# Mutating a nanobody against a PqqD family protein

The target is a PqqD family protein from Solimonas, or possibly one domain of it, and the binder is a 124-residue nanobody.

Target sequence: MNASPQTPAFKASLAKGVTLTRIEGKSVLFSTRTGESYGLNDIGAEMLAKLFAADSLQAAKQIGAEYNAPEAEIHQDLAELVGELAGLKLVEVRK

Starting nanobody: QVQLQESGGGLVQAGGSLRLSCAASGRTYRINAMGWFRQAPGKEREFVATVNARDGSIVYADFVKGRFTLSRDNAKNMVYLQMNSLKPEDTAVYYCGADTGFIPTSEGDEYDYWGQGTQVTVSS

Co-folded model of the target and the binder:
């Protein structure tokens, strides 16, 4: 079964008033608007770092090479991560 | 999507040993932790042992106290539970679980993939 054309590339950035801090090897997202803190596990932090540094396609390529995993599946996981964080108003998606 | 398959359960006499296996497949790069949980009839599922997938650290429940050893074969995405000095109270269905969530919660029951379970029965 052939899949539809691949999901378009996207970029993401921290939402206004949100910081990402690395403390003792752990990543913490903090919203100054709500006062809420969110821990991000290691794979999520790696995915977000690569996404912020480039775009979703480049991030998927890099992670796919590192873990010998299909780029299309990783791209879908990046979209899932960003959707989860955007739902919490921690990131903004663009492009 | 991660799939987990347990094996190695069975009937054993008290004082005996069993080795449980859990094979992970699918998007295994998403796994933060894998571990073993157990559930006896009429009881809540309880934590047994877990391994952090990135740094390899292992945590055991207090009741284990050196009787069980968790180990991992990174190349095959396998986790093993060597159970020694088994007691009748160890009788339960043993489940392999995996945590793949991006935002861990402070509550238990955060593992989001589970195997079907394997029965361990320890006779007196």
């Amino acid at each position: 079964m052939n899949a539809s054309p691949q999901t378009p590339a996207f970029k993401a950035s921290l939402a206004k008033g949100v910081t990402l801090t690395r403390i003792e090897g752990k990543s913490v997202l903090f919203s100054t608007r709500t006062g809420e803190s969110y821990g991000l596990n290691d794979i999520g932090a790696e995915m977000l770092a690569k996404l912020f540094a480039a775009d979703s396609l480049q991030a998927a390529k890099q992670i796919g090479a590192e873990y010998n995993a299909p780029e299309a599946e990783i791209h879908q996981d990046l979209a899932e991560l960003v959707g989860e964080l955007a739902g919490l108003k921690l990131v903004e998606v663009r492009k | 999507q991660v799939q987990l398959q347990e094996s190695g359960g069975g009937l054993v006499q008290a004082g005996g040993s069993l080795r449980l296996s859990c094979a992970a497949s699918g998007r295994t790069y998403r796994i933060n932790a894998m571990g073993w949980f157990r559930q006896a009839p009429g009881k809540e599922r309880e934590f047994v042992a877990t391994v952090n997938a990135r740094d390899g650290s292992i945590v055991y429940a207090d009741f284990v106290k050196g009787r069980f050893t968790l180990s991992r074969d990174n190349a095959k995405n396998m986790v093993y539970l060597q159970m020694n000095s088994l007691k009748p109270e160890d009788t339960a269905v043993y489940y392999c679980g995996a945590d793949t969530g991006f935002i861990p919660t402070s509550e238990g029951d955060e593992y989001d993939y589970w195997g079907q379970g394997t029965q361990v029965t320890v006779s007196s």

The site spans a strand and loop at target residues 39–41 and neighboring helices that mix hydrophobic and acidic side chains. The nanobody meets it with its three variable loops, CDR1, CDR2 and CDR3. Numbering runs sequentially along each chain, with no antibody scheme.

All structures here are modelled, and their binding effects are predicted by scoring the interfaces, not measured. Each mutant changes one nanobody residue in the current lead, the best design so far, and is compared with that lead.

## Leucine in place of Ile103

With leucine in place of Ile103 in CDR3, predicted affinity is essentially unchanged. Isoleucine rests against the target's Tyr38 and Leu85, and leucine against Leu40 and Leu85. Trading one hydrophobic neighbor for another appears to be an even exchange, and the starting design remains the current lead.

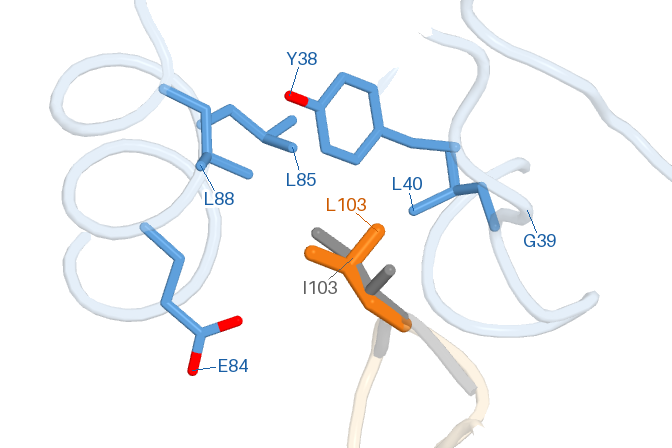
Leucine (orange) in place of Ile103 (gray), with target residues in blue, including Tyr38, Leu40 and Leu85. Throughout, dashed lines are the polar contacts of just the one model drawn; the text counts only contacts that most of the models share.

## Threonine in place of Phe102

Threonine in place of Phe102 in CDR3 is predicted to destabilize the complex. Phenylalanine lies against the target's Gly44, Met47, Glu80 and Leu81, while its backbone hydrogen-bonds to that of Asn41. The mutant cannot be placed reliably, but a small, polar side chain is unlikely to cover the surface that the ring does.

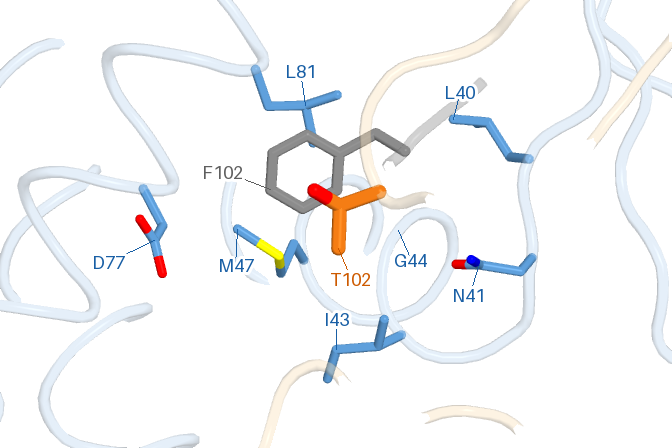
Threonine in place of Phe102, near target Asn41, Gly44, Met47 and Leu81.

## Leucine in place of Arg27

Predicted affinity decreases with leucine in place of Arg27 in CDR1. Arginine forms salt bridges with the target's Glu73 and Asp77 and a hydrogen bond with Gln76. The mutant's position is uncertain, though leucine's hydrocarbon side chain can make none of these bonds.

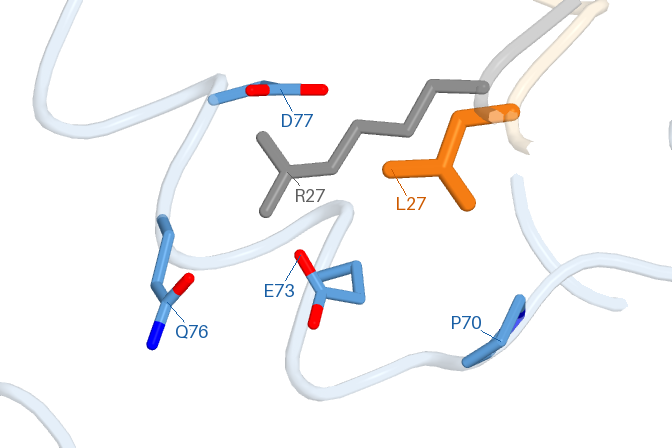
Leucine in place of Arg27, beside target Glu73, Gln76 and Asp77.

## Asparagine in place of Arg30

Asparagine in place of Arg30, also in CDR1, is predicted to destabilize the complex. This arginine pairs with the target's Asp77 and Glu80. No dependable model of the mutant complex emerges, but asparagine is shorter and neutral, so the loss of charge pairing is a plausible cause.

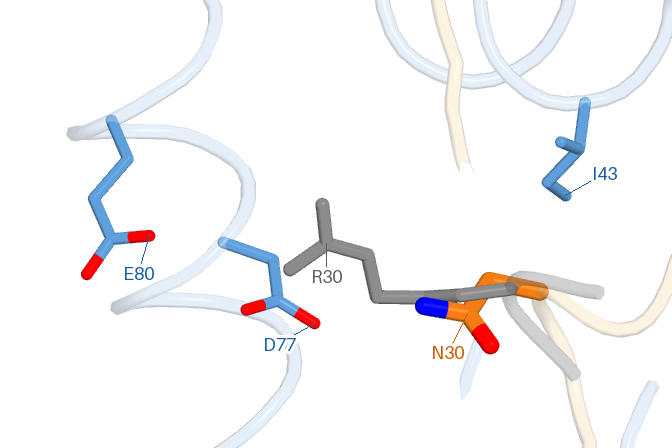
Asparagine in place of Arg30, with target Ile43, Asp77 and Glu80.

## Alanine in place of Asn32

Alanine in place of Asn32 in CDR1 leaves predicted affinity about level. It still touches the target's Asn41 but gives up the hydrogen bond to it, while the nanobody's Tyr29 shifts contact from target Ile43 to Ala69. That bond seems to contribute little net stability, and the current lead keeps Asn32.

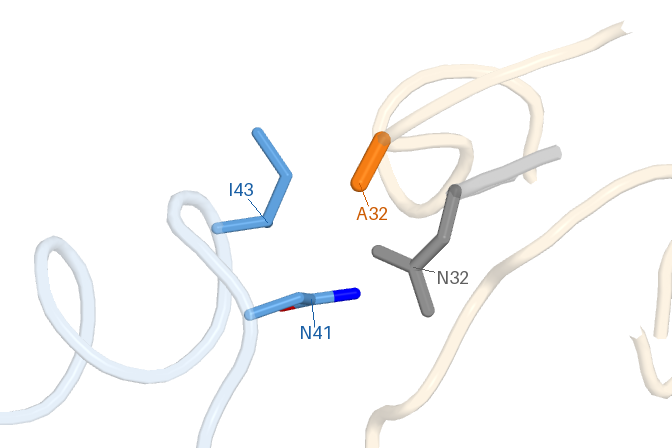
Alanine in place of Asn32, next to target Asn41 and Ile43.

## Arginine in place of Asn52

Predicted affinity increases with arginine in place of Asn52 in CDR2. Asparagine has no consistent partner on the target, whereas the longer, positively charged arginine forms a salt bridge with Asp42.

The nanobody's Asn32 also exchanges its hydrogen bond to target Asn41 for bonds to the backbone of Asp42 and Ile43. The gain probably reflects the new charge pair, perhaps helped by this rearrangement. This mutant becomes the current lead.

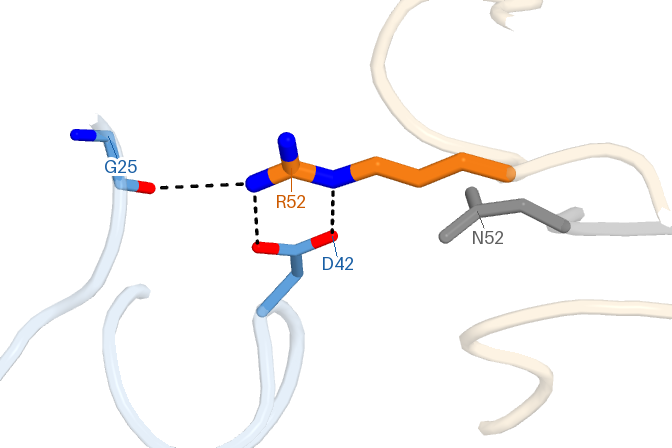
Arginine in place of Asn52, with target Gly25 and Asp42.

## Leucine in place of Arg30

Leucine in place of Arg30 is predicted to destabilize the complex. The salt bridges to the target's Asp77 and Glu80 disappear, and leucine only grazes Ile43 and Asp77. A polar and a nonpolar replacement both fall short here, which suggests that positive charge is what matters.

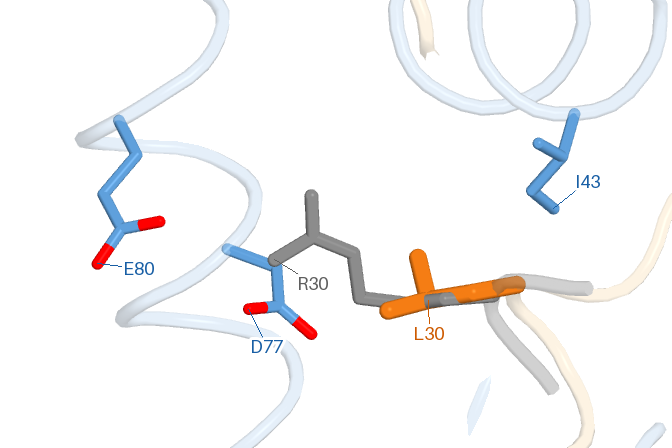
Leucine in place of Arg30, near target Ile43, Asp77 and Glu80.

## Lysine in place of Tyr29

With lysine in place of Tyr29 in CDR1, predicted affinity decreases sharply. Tyrosine nestles against the target's Tyr67, Ala69 and Ile74 and hydrogen-bonds to Asp77. The mutant has no trustworthy placement, but a flexible, charged chain is probably a poor match for this largely hydrophobic patch, even with an acid nearby.

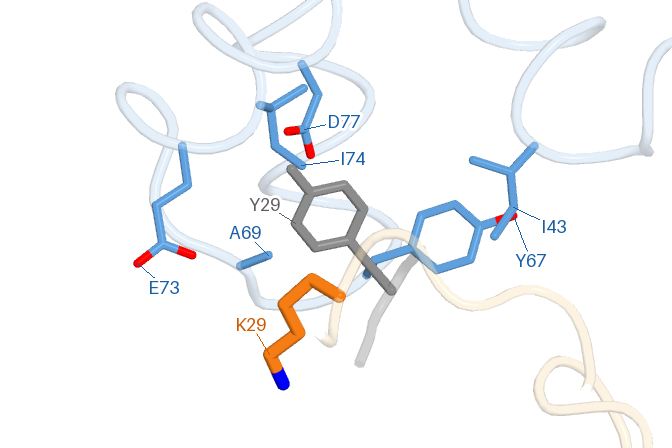
Lysine in place of Tyr29, among target Tyr67, Ala69, Ile74 and Asp77.

## Alanine in place of Pro104

Alanine in place of Pro104 in CDR3 is predicted to stabilize the complex. Proline touches the target's Gly39, Leu40 and Asn41. Alanine touches only Gly39, but adds a hydrogen bond between the two backbones.

Unlike proline, alanine has a backbone NH to donate, which likely lets CDR3 pair with the target strand. An unfavorable approach between nanobody Arg54 and target Arg22 also disappears. The current lead now carries Arg52 and Ala104.

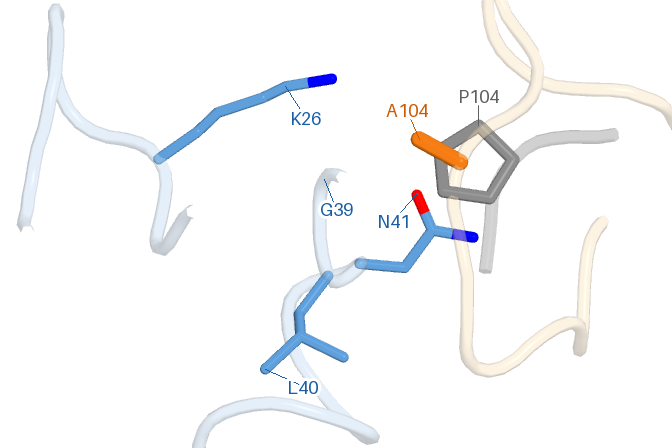
Alanine in place of Pro104, alongside target Gly39, Leu40 and Asn41.

## Leucine in place of Tyr29

Leucine in place of Tyr29 is predicted to destabilize the complex greatly. It preserves contact with the target's Ile43, Tyr67 and Ile74 but cannot hydrogen-bond to Asp77. The nanobody's Asn32 also loses its bonds to the target backbone, returning to Asn41. Hydrophobic contact alone seems insufficient at position 29.

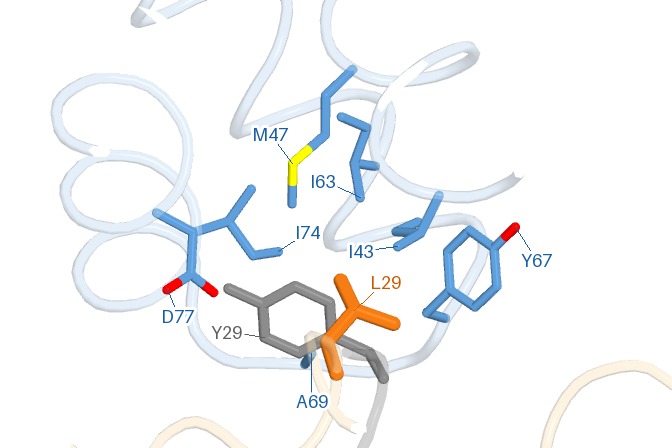
Leucine in place of Tyr29, with target Ile43, Tyr67, Ile74 and Asp77.

## Histidine in place of Arg54

Predicted affinity decreases with histidine in place of Arg54 in CDR2. In the current lead, arginine forms salt bridges with the target's Asp42 and Glu46. Histidine still touches Asp42 but makes neither bridge, presumably because it is shorter and mostly uncharged at neutral pH.

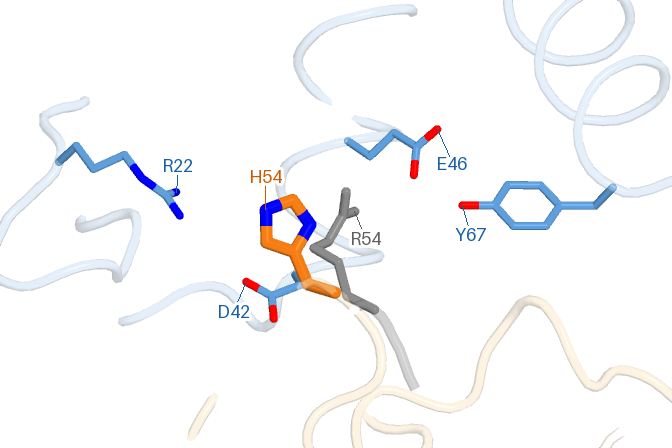
Histidine in place of Arg54, near target Arg22, Asp42 and Glu46.

## Phenylalanine in place of Arg52

Phenylalanine in place of Arg52 is predicted to destabilize the complex. The salt bridge to target Asp42 is lost and the ring finds no lasting contact, while the nanobody's Asn32 lets go of the target backbone. Arginine's advantage therefore seems to come from charge and reach, since bulk does not reproduce it.

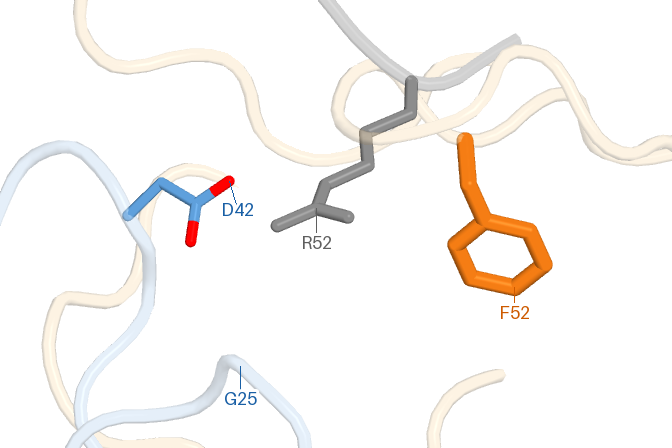
Phenylalanine in place of Arg52, with target Gly25 and Asp42.

## Threonine in place of Tyr29

A large decrease in predicted affinity follows from threonine in place of Tyr29. Threonine touches the target's Tyr67 and Ile74 but loses both Ile43 and the hydrogen bond to Asp77. It has a hydroxyl, as tyrosine does, but apparently on too short a side chain to reach the same partner.

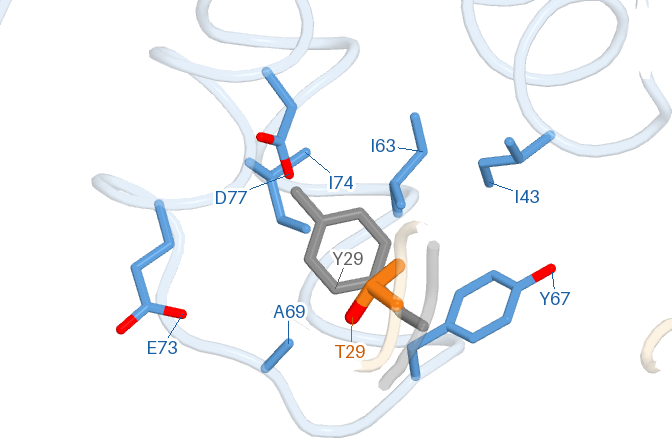
Threonine in place of Tyr29, among target Ile43, Tyr67, Ile74 and Asp77.

## Leucine in place of Ala104

With leucine in place of Ala104, predicted affinity decreases. The backbone hydrogen bond to target Gly39 survives, and leucine adds contacts with Leu40 and Asn41, so the contacts do not explain the loss. Proline touches these same residues, hinting that extra bulk here may crowd the target.

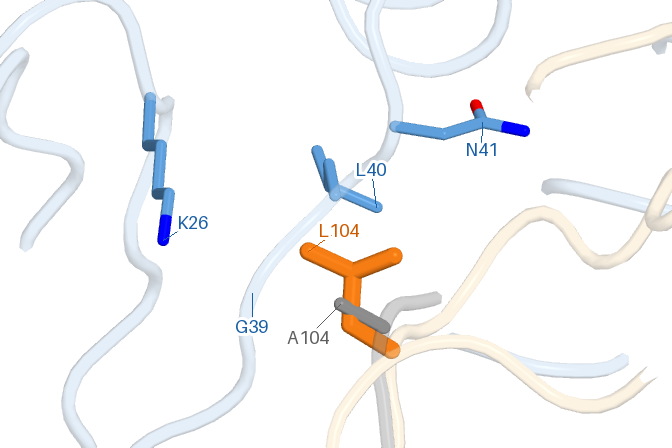
Leucine in place of Ala104, alongside target Gly39, Leu40 and Asn41.

## Tyrosine in place of Ile103

Tyrosine in place of Ile103 is predicted to stabilize the complex. In the current lead, isoleucine touches only the target's Leu85. Tyrosine spreads across Leu40, Leu81 and Leu85 and hydrogen-bonds to Glu84, while its backbone bonds to Asn41. A broad ring with a polar tip appears to suit a leucine patch edged by an acid better than isoleucine or leucine does.

Elsewhere, nanobody Asp99 gains a hydrogen bond to target Asn41, although Arg30 loses its bridge to target Glu80 and Arg52 comes close to the like-charged target Arg22. Tyr103 joins Arg52 and Ala104 in the current lead.

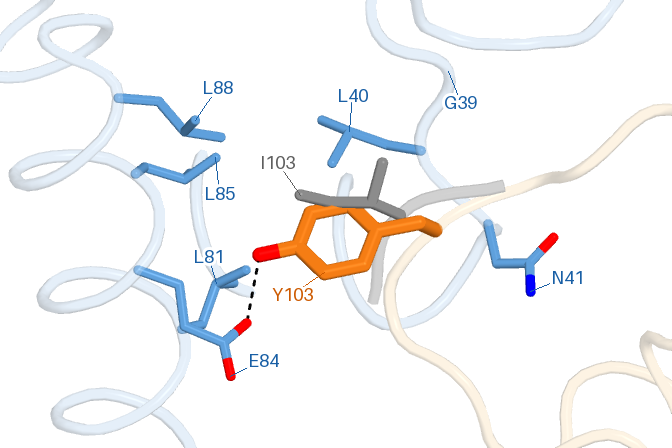
Tyrosine in place of Ile103, with target Leu40, Asn41, Leu81, Glu84 and Leu85.

## Phenylalanine in place of Tyr29

Predicted affinity decreases with phenylalanine in place of Tyr29, a mutation that removes only the hydroxyl. The ring stays against the target's Tyr67, Ala69 and Ile74, but the hydrogen bonds to Asp77 and the Glu73 backbone vanish, along with contact to Met47. The loss is milder than with lysine, leucine or threonine in earlier leads, suggesting that ring and hydroxyl both contribute.

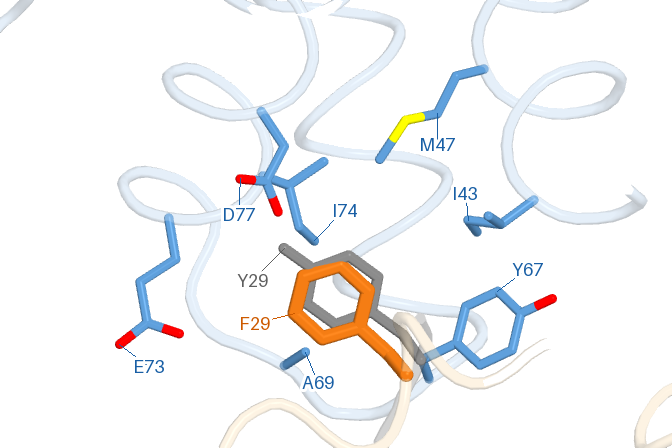
Phenylalanine in place of Tyr29, among target Met47, Tyr67, Glu73, Ile74 and Asp77.

## Tyrosine in place of Arg54

Tyrosine in place of Arg54 is predicted to destabilize the complex markedly. Both residues touch target Asp42, and arginine makes no salt bridge in the current lead. Nanobody Asp99 loses its bond to target Asn41, but the contacts hardly account for so large an effect. As with histidine, removing a positive charge near an acidic surface may contribute.

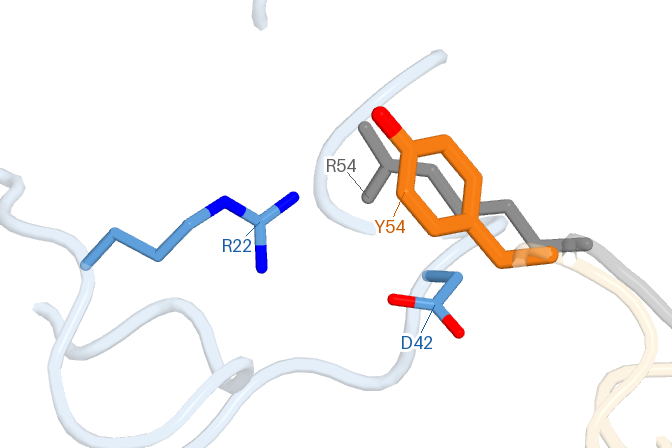
Tyrosine in place of Arg54, near target Arg22 and Asp42.

## Asparagine in place of Arg27

Predicted affinity decreases steeply with asparagine in place of Arg27. Salt bridges to the target's Glu73 and Asp77 give way to a hydrogen bond with Glu73. Together with the leucine mutant, this suggests that the position needs a long, positively charged side chain able to reach both acids.

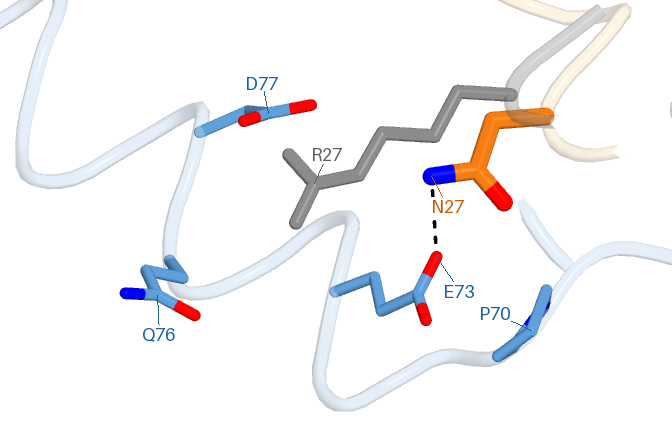
Asparagine in place of Arg27, beside target Glu73, Gln76 and Asp77.

## Proline in place of Phe102

Proline in place of Phe102 is predicted to destabilize the complex severely. Contacts with the target's Met47, Asp77 and Leu81 are lost. A hydrogen bond to Asn41 remains, but it no longer joins backbone to backbone. Like threonine, proline probably leaves the ring's space unfilled, and its lack of a backbone NH may add to the cost.

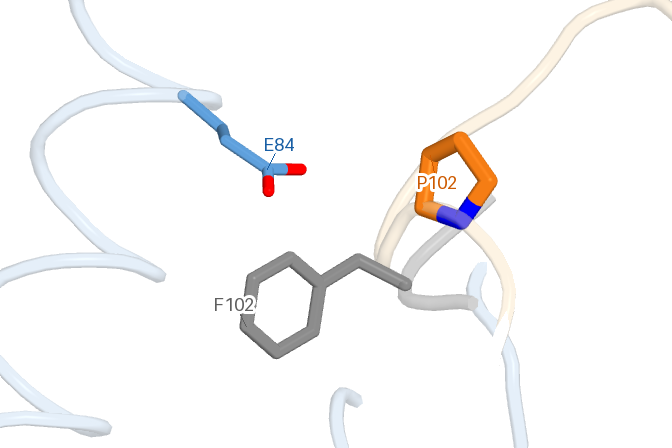
Proline in place of Phe102, with the previous binder laid onto the new pose and target Glu84 shown.

## The resulting design

The best design overall carries arginine in place of Asn52, tyrosine in place of Ile103 and alanine in place of Pro104. Its predicted affinity is far higher than that of the starting nanobody, and its interface is modelled with moderate confidence.

Final nanobody: QVQLQESGGGLVQAGGSLRLSCAASGRTYRINAMGWFRQAPGKEREFVATVRARDGSIVYADFVKGRFTLSRDNAKNMVYLQMNSLKPEDTAVYYCGADTGFYATSEGDEYDYWGQGTQVTVSS

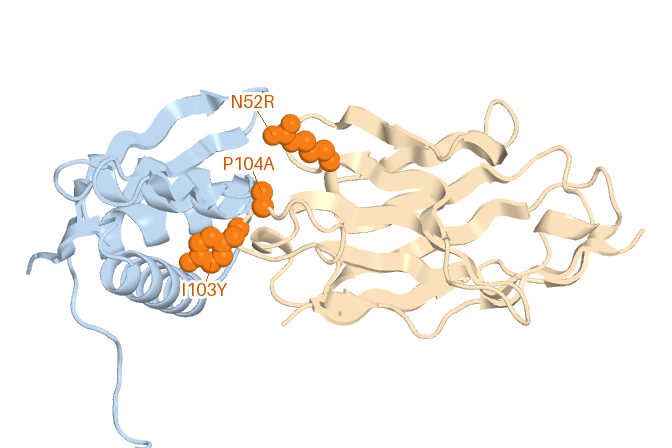
The whole final complex, with the target in pale blue, the nanobody in pale orange and the mutated side chains as orange spheres.

## What this target asks of a binder

The predictions favor positive charge facing the target's acids. In CDR1, Arg27 pairs with target Glu73 and Asp77, and Arg30 with Asp77. In CDR2, Arg52 pairs with target Asp42, and Arg54 lies against it.

They also favor aromatic rings on the hydrophobic patches. Nanobody Phe102 covers target Met47 and Leu81. Where an acid borders the patch, tyrosine is preferred: nanobody Tyr29 lies against target Tyr67 and Ile74 while bonding to Asp77, and Tyr103 lies against target Leu40, Leu81 and Leu85 while bonding to Glu84.

CDR3 does best in the models when its backbone bonds to target Gly39 and Asn41, with a small residue such as alanine at nanobody position 104. Position 32 appears more tolerant, accepting alanine in the starting design.

The changes to avoid, on these predictions, are neutral replacements for the four arginines, loss of the ring at 29 or 102, loss of the hydroxyl at 29, proline at 102 or 104, and a bulky side chain at 104.